# Shaping a minibinder against a DUF1203 domain-containing protein

The target was a DUF1203 domain-containing protein from Pseudomonadota, possibly a single domain of the full protein. Its binding site consisted mostly of loops, where arginines and exposed backbone lay alongside prolines, alanines and a histidine.

Target sequence: MAYRIEGLPYQAFAGLFDLSDEDLENRGMKRVVATSDRGFPCRVSLADAKAGDELILLNHISHDVATPYRSAYAIYVSKRAEMAVHVDREPPVFAGRPLGLRGFGTDGMLKDARLAMPGEADGKIRDLLADPRIATIHAHNAAHGCFVARIDRDDTGDAA

Starting binder, 81 residues: SGRMTAEEFVDLLLDSVEGPDNEIVDQNQDKFQEAYRRFAASGDPDEFLEGLNEHFPRELVQKFEDFFRVLLAWVWRKYLR

The predicted pose of the binder on its target:
Amino acid sequence: MAYRIEGLPYQAFAGLFDLSDEDLENRGMKRVVATSDRGFPCRVSLADAKAGDELILLNHISHDVATPYRSAYAIYVSKRAEMAVHVDREPPVFAGRPLGLRGFGTDGMLKDARLAMPGEADGKIRDLLADPRIATIHAHNAAHGCFVARIDRDDTGDAA
Amino acid sequence: SGRMTAEEFVDLLLDSVEGPDNEIVDQNQDKFQEAYRRFAASGDPDEFLEGLNEHFPRELVQKFEDFFRVLLAWVWRKYLR
């Protein structure tokens, strides 16, 4: 069984980079410049921004369902980020990060969860996706709880 | 297979936190390395937390205390024990 991890679509955020700092703040958003090559993971590219890169910090509804598990929290998006697609492998943004993996059913209810320490995500993703109750997995940064990526089964790579 | 160095631990920590907290770690790498060395020598996560409390407000350290304890326990099992 293979899995697929896609970044968020850049077009959902593209217009934000043309706004003034005042306009962003009126929307509860913030323009930020990365101060290092670490600590500014982009949810579009699924990689860390480089020092000097422009980002927007914004509230993103990662689990937009009518259940108690409806979730939104702050994420970073880099200017001009290219949407990542990773099949059957972890994106760069997972490297070194402890992750909370939340397994949701088609009803939007949490069915199972894992804590994945560095290097453990691939195995625990496969463990969760072996459970037919789980339709999708959301990875969250363990330290802050920020959404990182959605993880789905990739049936196109699994002829069986 | 080798023991995790203080520099490697701080690299792990830099990957674990975002935004302003990442900046705090990045600007104070020497203090986090020192705290880690105290932990690595003793096996006691309280040595790490005390090391940080010498340099940072208690409230800041308390904000991440549970995260630090989980991370240090994992580092100990995998790299130091």

Every structure and outcome here was predicted, and none was measured. Each mutant of the binder was built on and compared with the baseline, meaning the best design up to that point.

## Helices 1 and 4 against the target's loops

The first mutant combined D to Q at position 11, L to S at position 12 and S to I at position 16, and it ranked worse than the starting design. In the binder's helix 1, D11 had formed a salt bridge with target R38, L12 had rested against target G96 and P118, and S16 had shared a backbone hydrogen bond with target N141. The mutant could not be placed reliably on the target. Lost charge, lost nonpolar surface or added bulk could each have contributed.

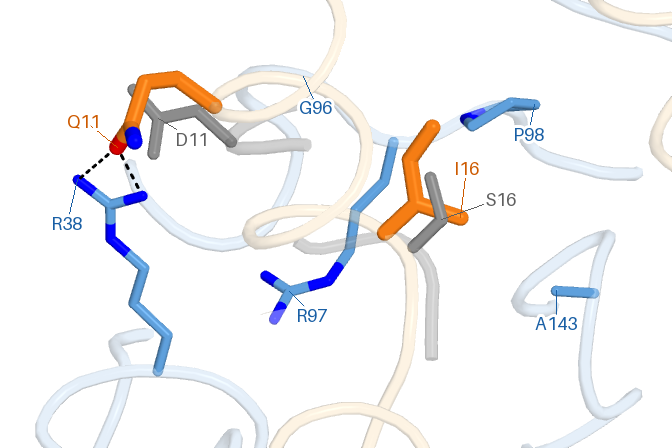
S to I at position 16 and D to Q at position 11, with old side chains gray, new ones orange, and target R38, G96, R97, P98 and A143 blue. Only one of the repeated predictions is pictured each time, with dashes for its possible hydrogen bonds; a bond that most other predictions lack is treated as absent in the text.

In helix 4, F to L at position 64 together with F to G at position 67 was predicted to be damaging. Binder F64 had leaned on target H144, while F67 had covered target P98, A142 and A143. No dependable binding arrangement emerged. Removing both rings probably left this patch poorly covered, and glycine may also have loosened the helix.

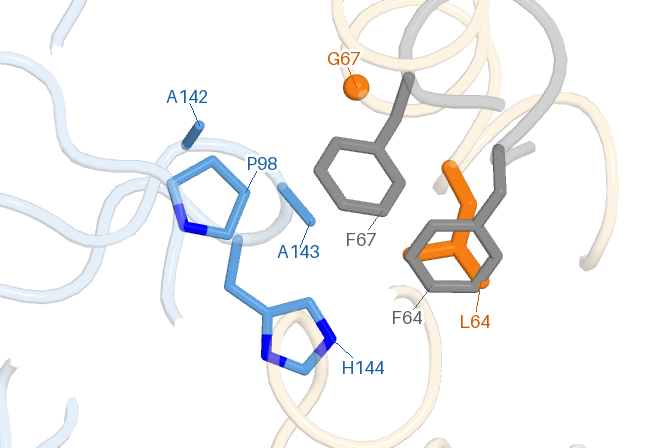
F to G at position 67 and F to L at position 64, beside target P98, A142, A143 and H144.

On its own, F to R at position 64 ranked lower. The phenyl ring had touched target H144, but the arginine mutant's placement was uncertain. A flexible, positive side chain was plausibly a poor substitute at a site already rich in arginine.

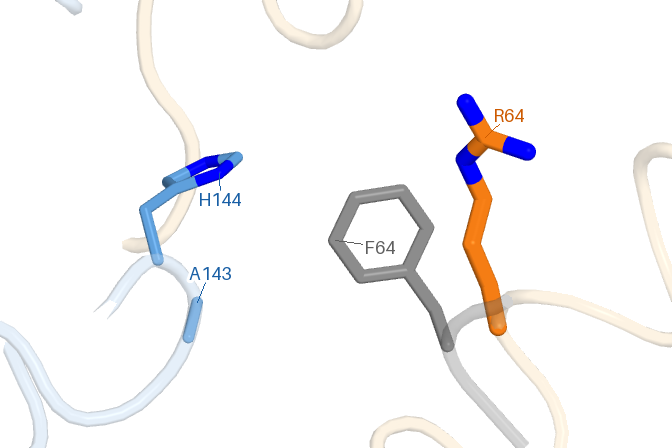
F to R at position 64, near target A143 and H144.

Back in helix 1, L to D at position 14 ranked worse. The leucine had only grazed target R38 and G39, and the mutant gave no trustworthy complex, so contacts explained little. Aspartate suits helices less well than leucine and may have disturbed the binder's own fold.

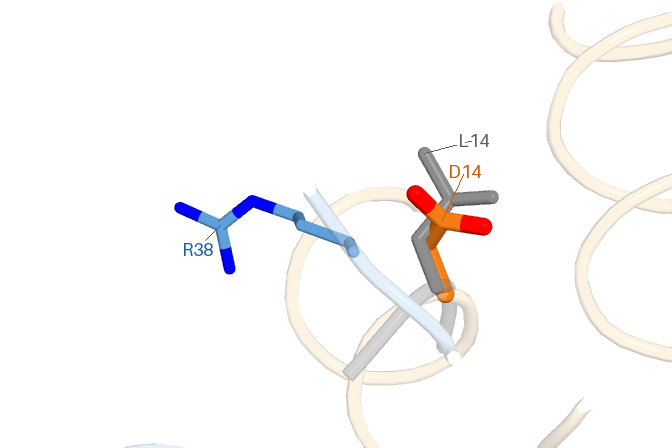
L to D at position 14, with target R38.

The neighboring mutation, D to N at position 15, was predicted to be advantageous and entered the baseline. Asparagine gave up the salt bridge to target R38 but kept the contact with target G96 and the backbone hydrogen bond to target R97. Binder L12 and L14 settled against target P98 and R38, respectively, while binder E18 lost its packing against target H144. A neutral amide may have been easier to shield from water than a carboxylate, which would outweigh the lost salt bridge.

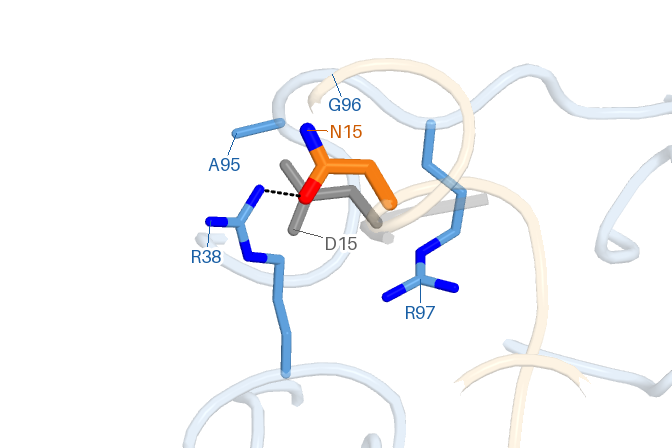
D to N at position 15, among target R38, A95, G96 and R97.

## The binder's loop and helix 2

A mutant carrying D to E at position 11, V to L at position 17 and E to S at position 18 ranked far lower. Binder D11 had paired with target R38, and V17 had touched target H144. Binder E18 had lain against target P41, with a salt bridge to target R43 and hydrogen bonds to target N141 and H144. The new complex was too uncertain to interpret. A short, neutral serine seemed unlikely to sustain that network, although the other mutations may have shared the blame.

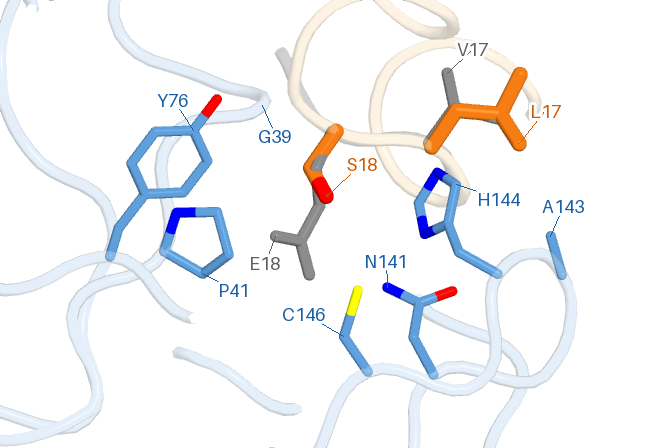
E to S at position 18 and V to L at position 17, with target residues including P41, N141 and H144.

With V to F at position 17 alone, the design ranked higher and became the baseline. Valine had reached only target H144, whereas phenylalanine spanned target A143 as well. Binder E18 regained its packing against target H144 and binder E23 met target F40, though binder L12 left target P98. The larger ring probably covered the target loop more fully.

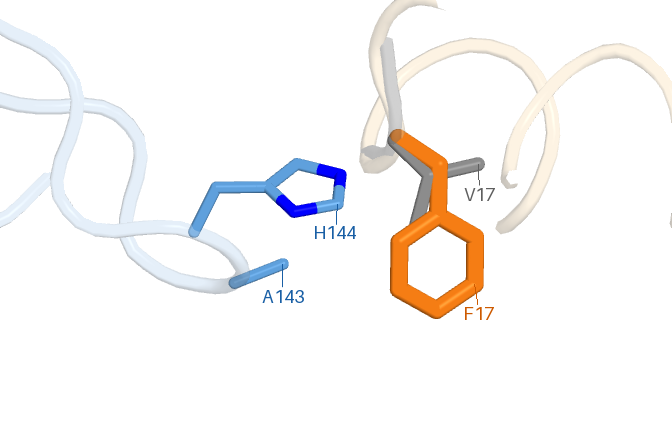
V to F at position 17, next to target A143 and H144.

In helix 2, N to H at position 22 plus D to E at position 26 ranked better, and both were carried forward. Histidine kept the asparagine's contact with target G39, and also lay against target R38 and hydrogen-bonded to its backbone. Position 26 merely brushed target S36 before and after. The contacts suggested a role for histidine, but neither mutation was tested alone.

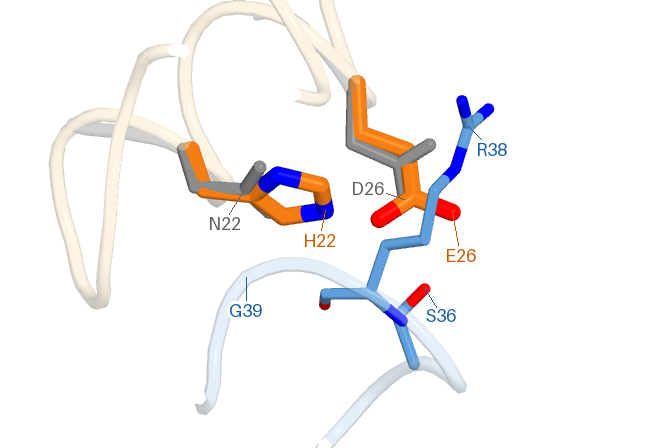
N to H at position 22 and D to E at position 26, with target S36, R38 and G39.

Pairing E to D at position 18 with H to A at position 22 was predicted to be highly damaging. Aspartate, one methylene shorter, retained the contacts with target P41 and H144 and a salt bridge to target R97, but lost the links to target R43 and N141. Alanine let go of target R38 and hardly reached target G39. Preserving charge was not enough here, and the shorter reach at either position could have been responsible.

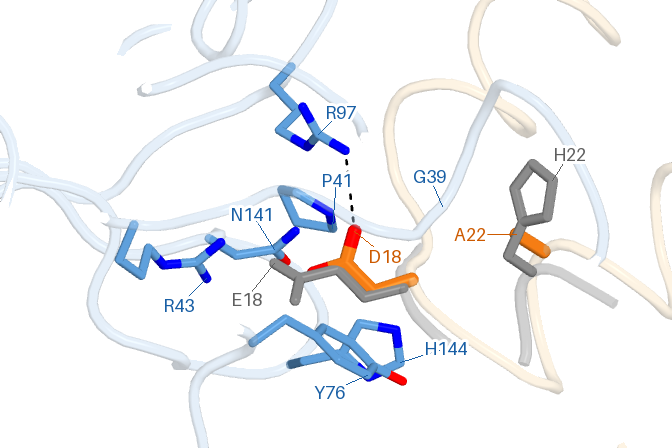
E to D at position 18 and H to A at position 22, with target residues including G39, R43, R97 and N141.

## The end of helix 1

Reversing an earlier mutation, N to D at position 15 ranked lower. A salt bridge replaced the asparagine's hydrogen bond to target R38, and binder D11 gained a backbone hydrogen bond to that arginine. Meanwhile, binder E18 lost its salt bridge to target R97. The neutral residue was thus preferred in two different backgrounds, despite the positive charge beside it.

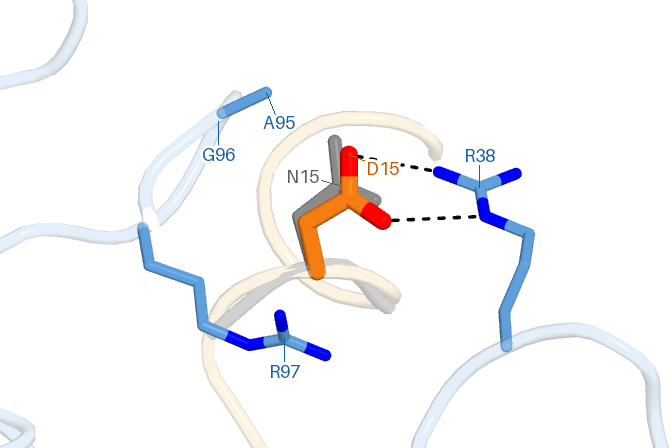
N to D at position 15, among target R38, A95, G96 and R97.

The mutant with S to T at position 16 ranked worse. Threonine preserved the backbone hydrogen bond to target N141 and added contact with target P98, while binder L12 met target G96. However, the salt bridge between binder E18 and target R97 disappeared. The branched side chain may have nudged the adjoining loop, offsetting the extra packing.

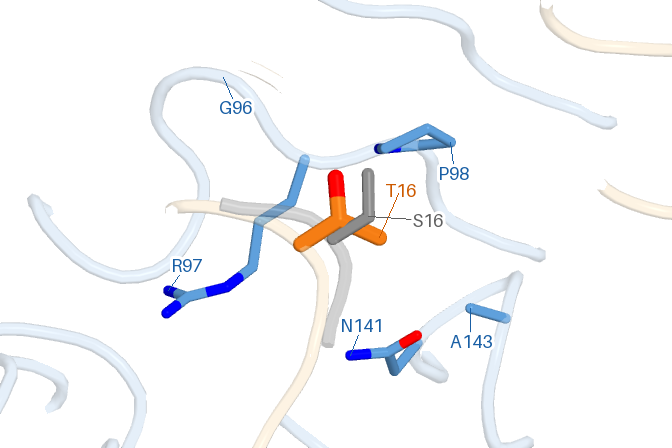
S to T at position 16, with target G96, R97, P98, N141 and A143.

## Helix 4 and the surrounding surface

Together, Q to E at position 27, K to E at position 63 and W to Y at position 76 were predicted to be advantageous, and all three joined the baseline. None of these positions, in helices 2 and 4, touched the target consistently before or after, so contacts did not explain the gain. A more negative binder might have complemented the site's arginines, or its own fold might have benefited.

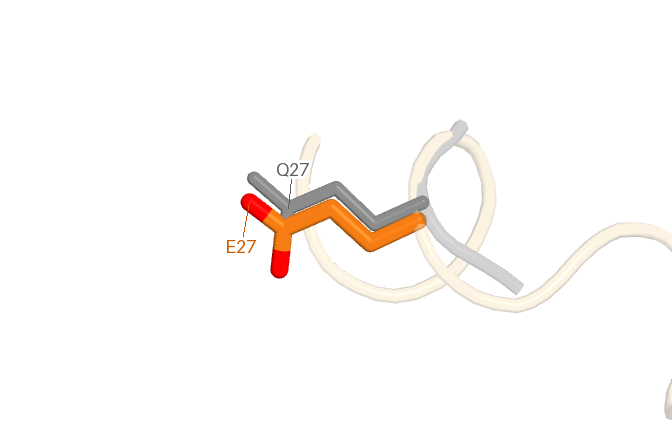
Q to E at position 27, with no target residue close enough to show.

Combining L to I at position 14, F to M at position 64 and F to Y at position 67 gave a design that ranked far worse. Isoleucine still touched target R38, but methionine lost target H144, and tyrosine held target A142 and A143 without P98. Binder N15 also lost its hydrogen bond to target R38, and binder W74 parted from target P118. New contacts from binder L12, E26 and L71 to target P98, R38 and M117, respectively, did not compensate. Disrupted aromatic packing was a plausible cause, though no mutation was isolated.

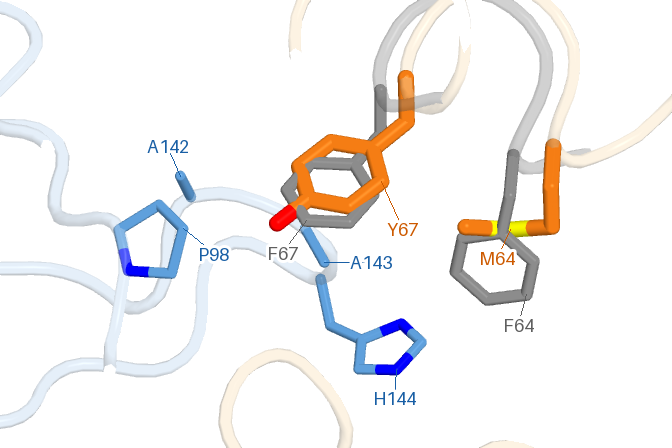
F to Y at position 67 and F to M at position 64, beside target P98, A142, A143 and H144.

By itself, F to H at position 67 ranked lower. Histidine stayed against target P98 and A143 but no longer reached target A142. The smaller, more polar ring probably matched this nonpolar patch less well.

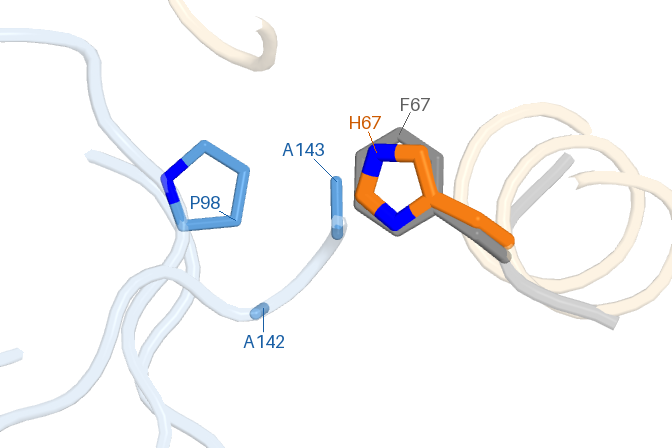
F to H at position 67, facing target P98, A142 and A143.

The combination of H to E at position 22, L to F at position 71 and W to R at position 74 was predicted to be severely damaging. Glutamate remained against target R38 and G39 but lost the hydrogen bond to the R38 backbone, as expected for a side chain lacking a donor. Phenylalanine pressed on target P98 and M117, which leucine had only skimmed. Arginine kept target M117 and traded target P118 for packing and a hydrogen bond at target L115, but brought its charge near the positive target K124.

Elsewhere, binder L12 and S16 gained contact with target P98, and binder N15 hydrogen-bonded to the backbone of target G96. Binder S16 lost its bond to target N141, while binder E18 and F67 stopped packing against target H144 and P98, respectively. Charge repulsion and this wider rearrangement may both have mattered.

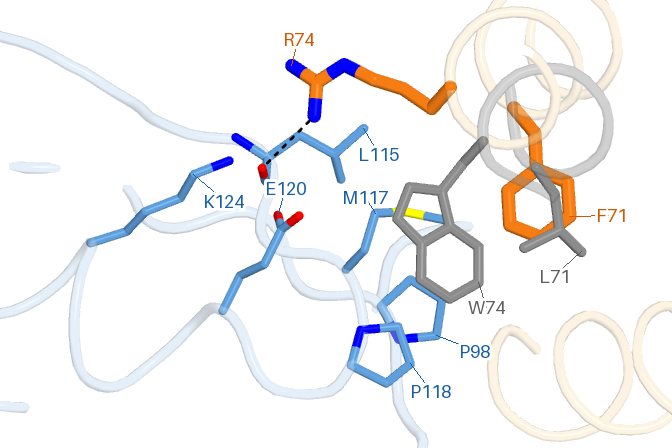
W to R at position 74 and L to F at position 71, with target P98, L115, M117, P118, E120 and K124.

## The whole interface

The best design ranked far better than the start, and its interface was predicted with confidence. It carried D to N at position 15, V to F at position 17, N to H at position 22, D to E at position 26, Q to E at position 27, K to E at position 63 and W to Y at position 76.

Final binder: SGRMTAEEFVDLLLNSFEGPDHEIVEENQDKFQEAYRRFAASGDPDEFLEGLNEHFPRELVQEFEDFFRVLLAWVYRKYLR

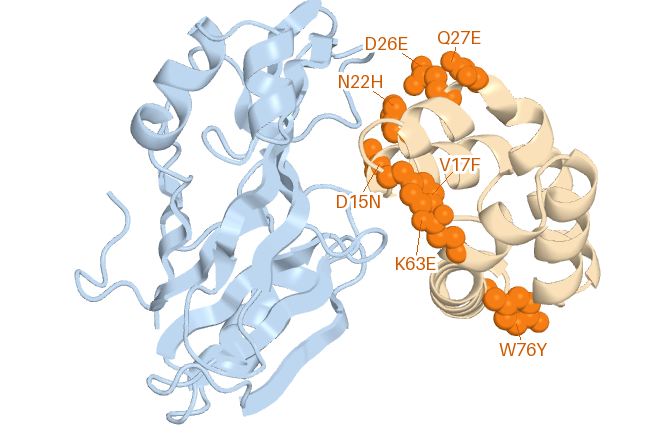
The whole final complex, with the target pale blue, the binder pale orange and side chains that differ from the start as orange spheres.

The predictions favored a binder with closely fitted polar residues beside an aromatic surface. On the polar side, that meant a neutral amide at binder position 15, a small serine at 16 and a glutamate at 18 long enough to reach target R43 and N141. Histidine at 22 offered a donor to the backbone of target R38, although the evidence for positions 18 and 22 came only from combined mutations. Phenylalanines at binder positions 17, 64 and 67 covered target P98 and A142 to H144, while binder W74 lay over target M117 and P118.

The predictions disfavored aspartate at binder position 14 or 15, threonine at 16, arginine at 64 and histidine at 67, as well as combinations that shortened E18 or put arginine at 74. Extra contacts or salt bridges did not reliably help, and the favored designs kept both the polar network and the aromatic cover intact.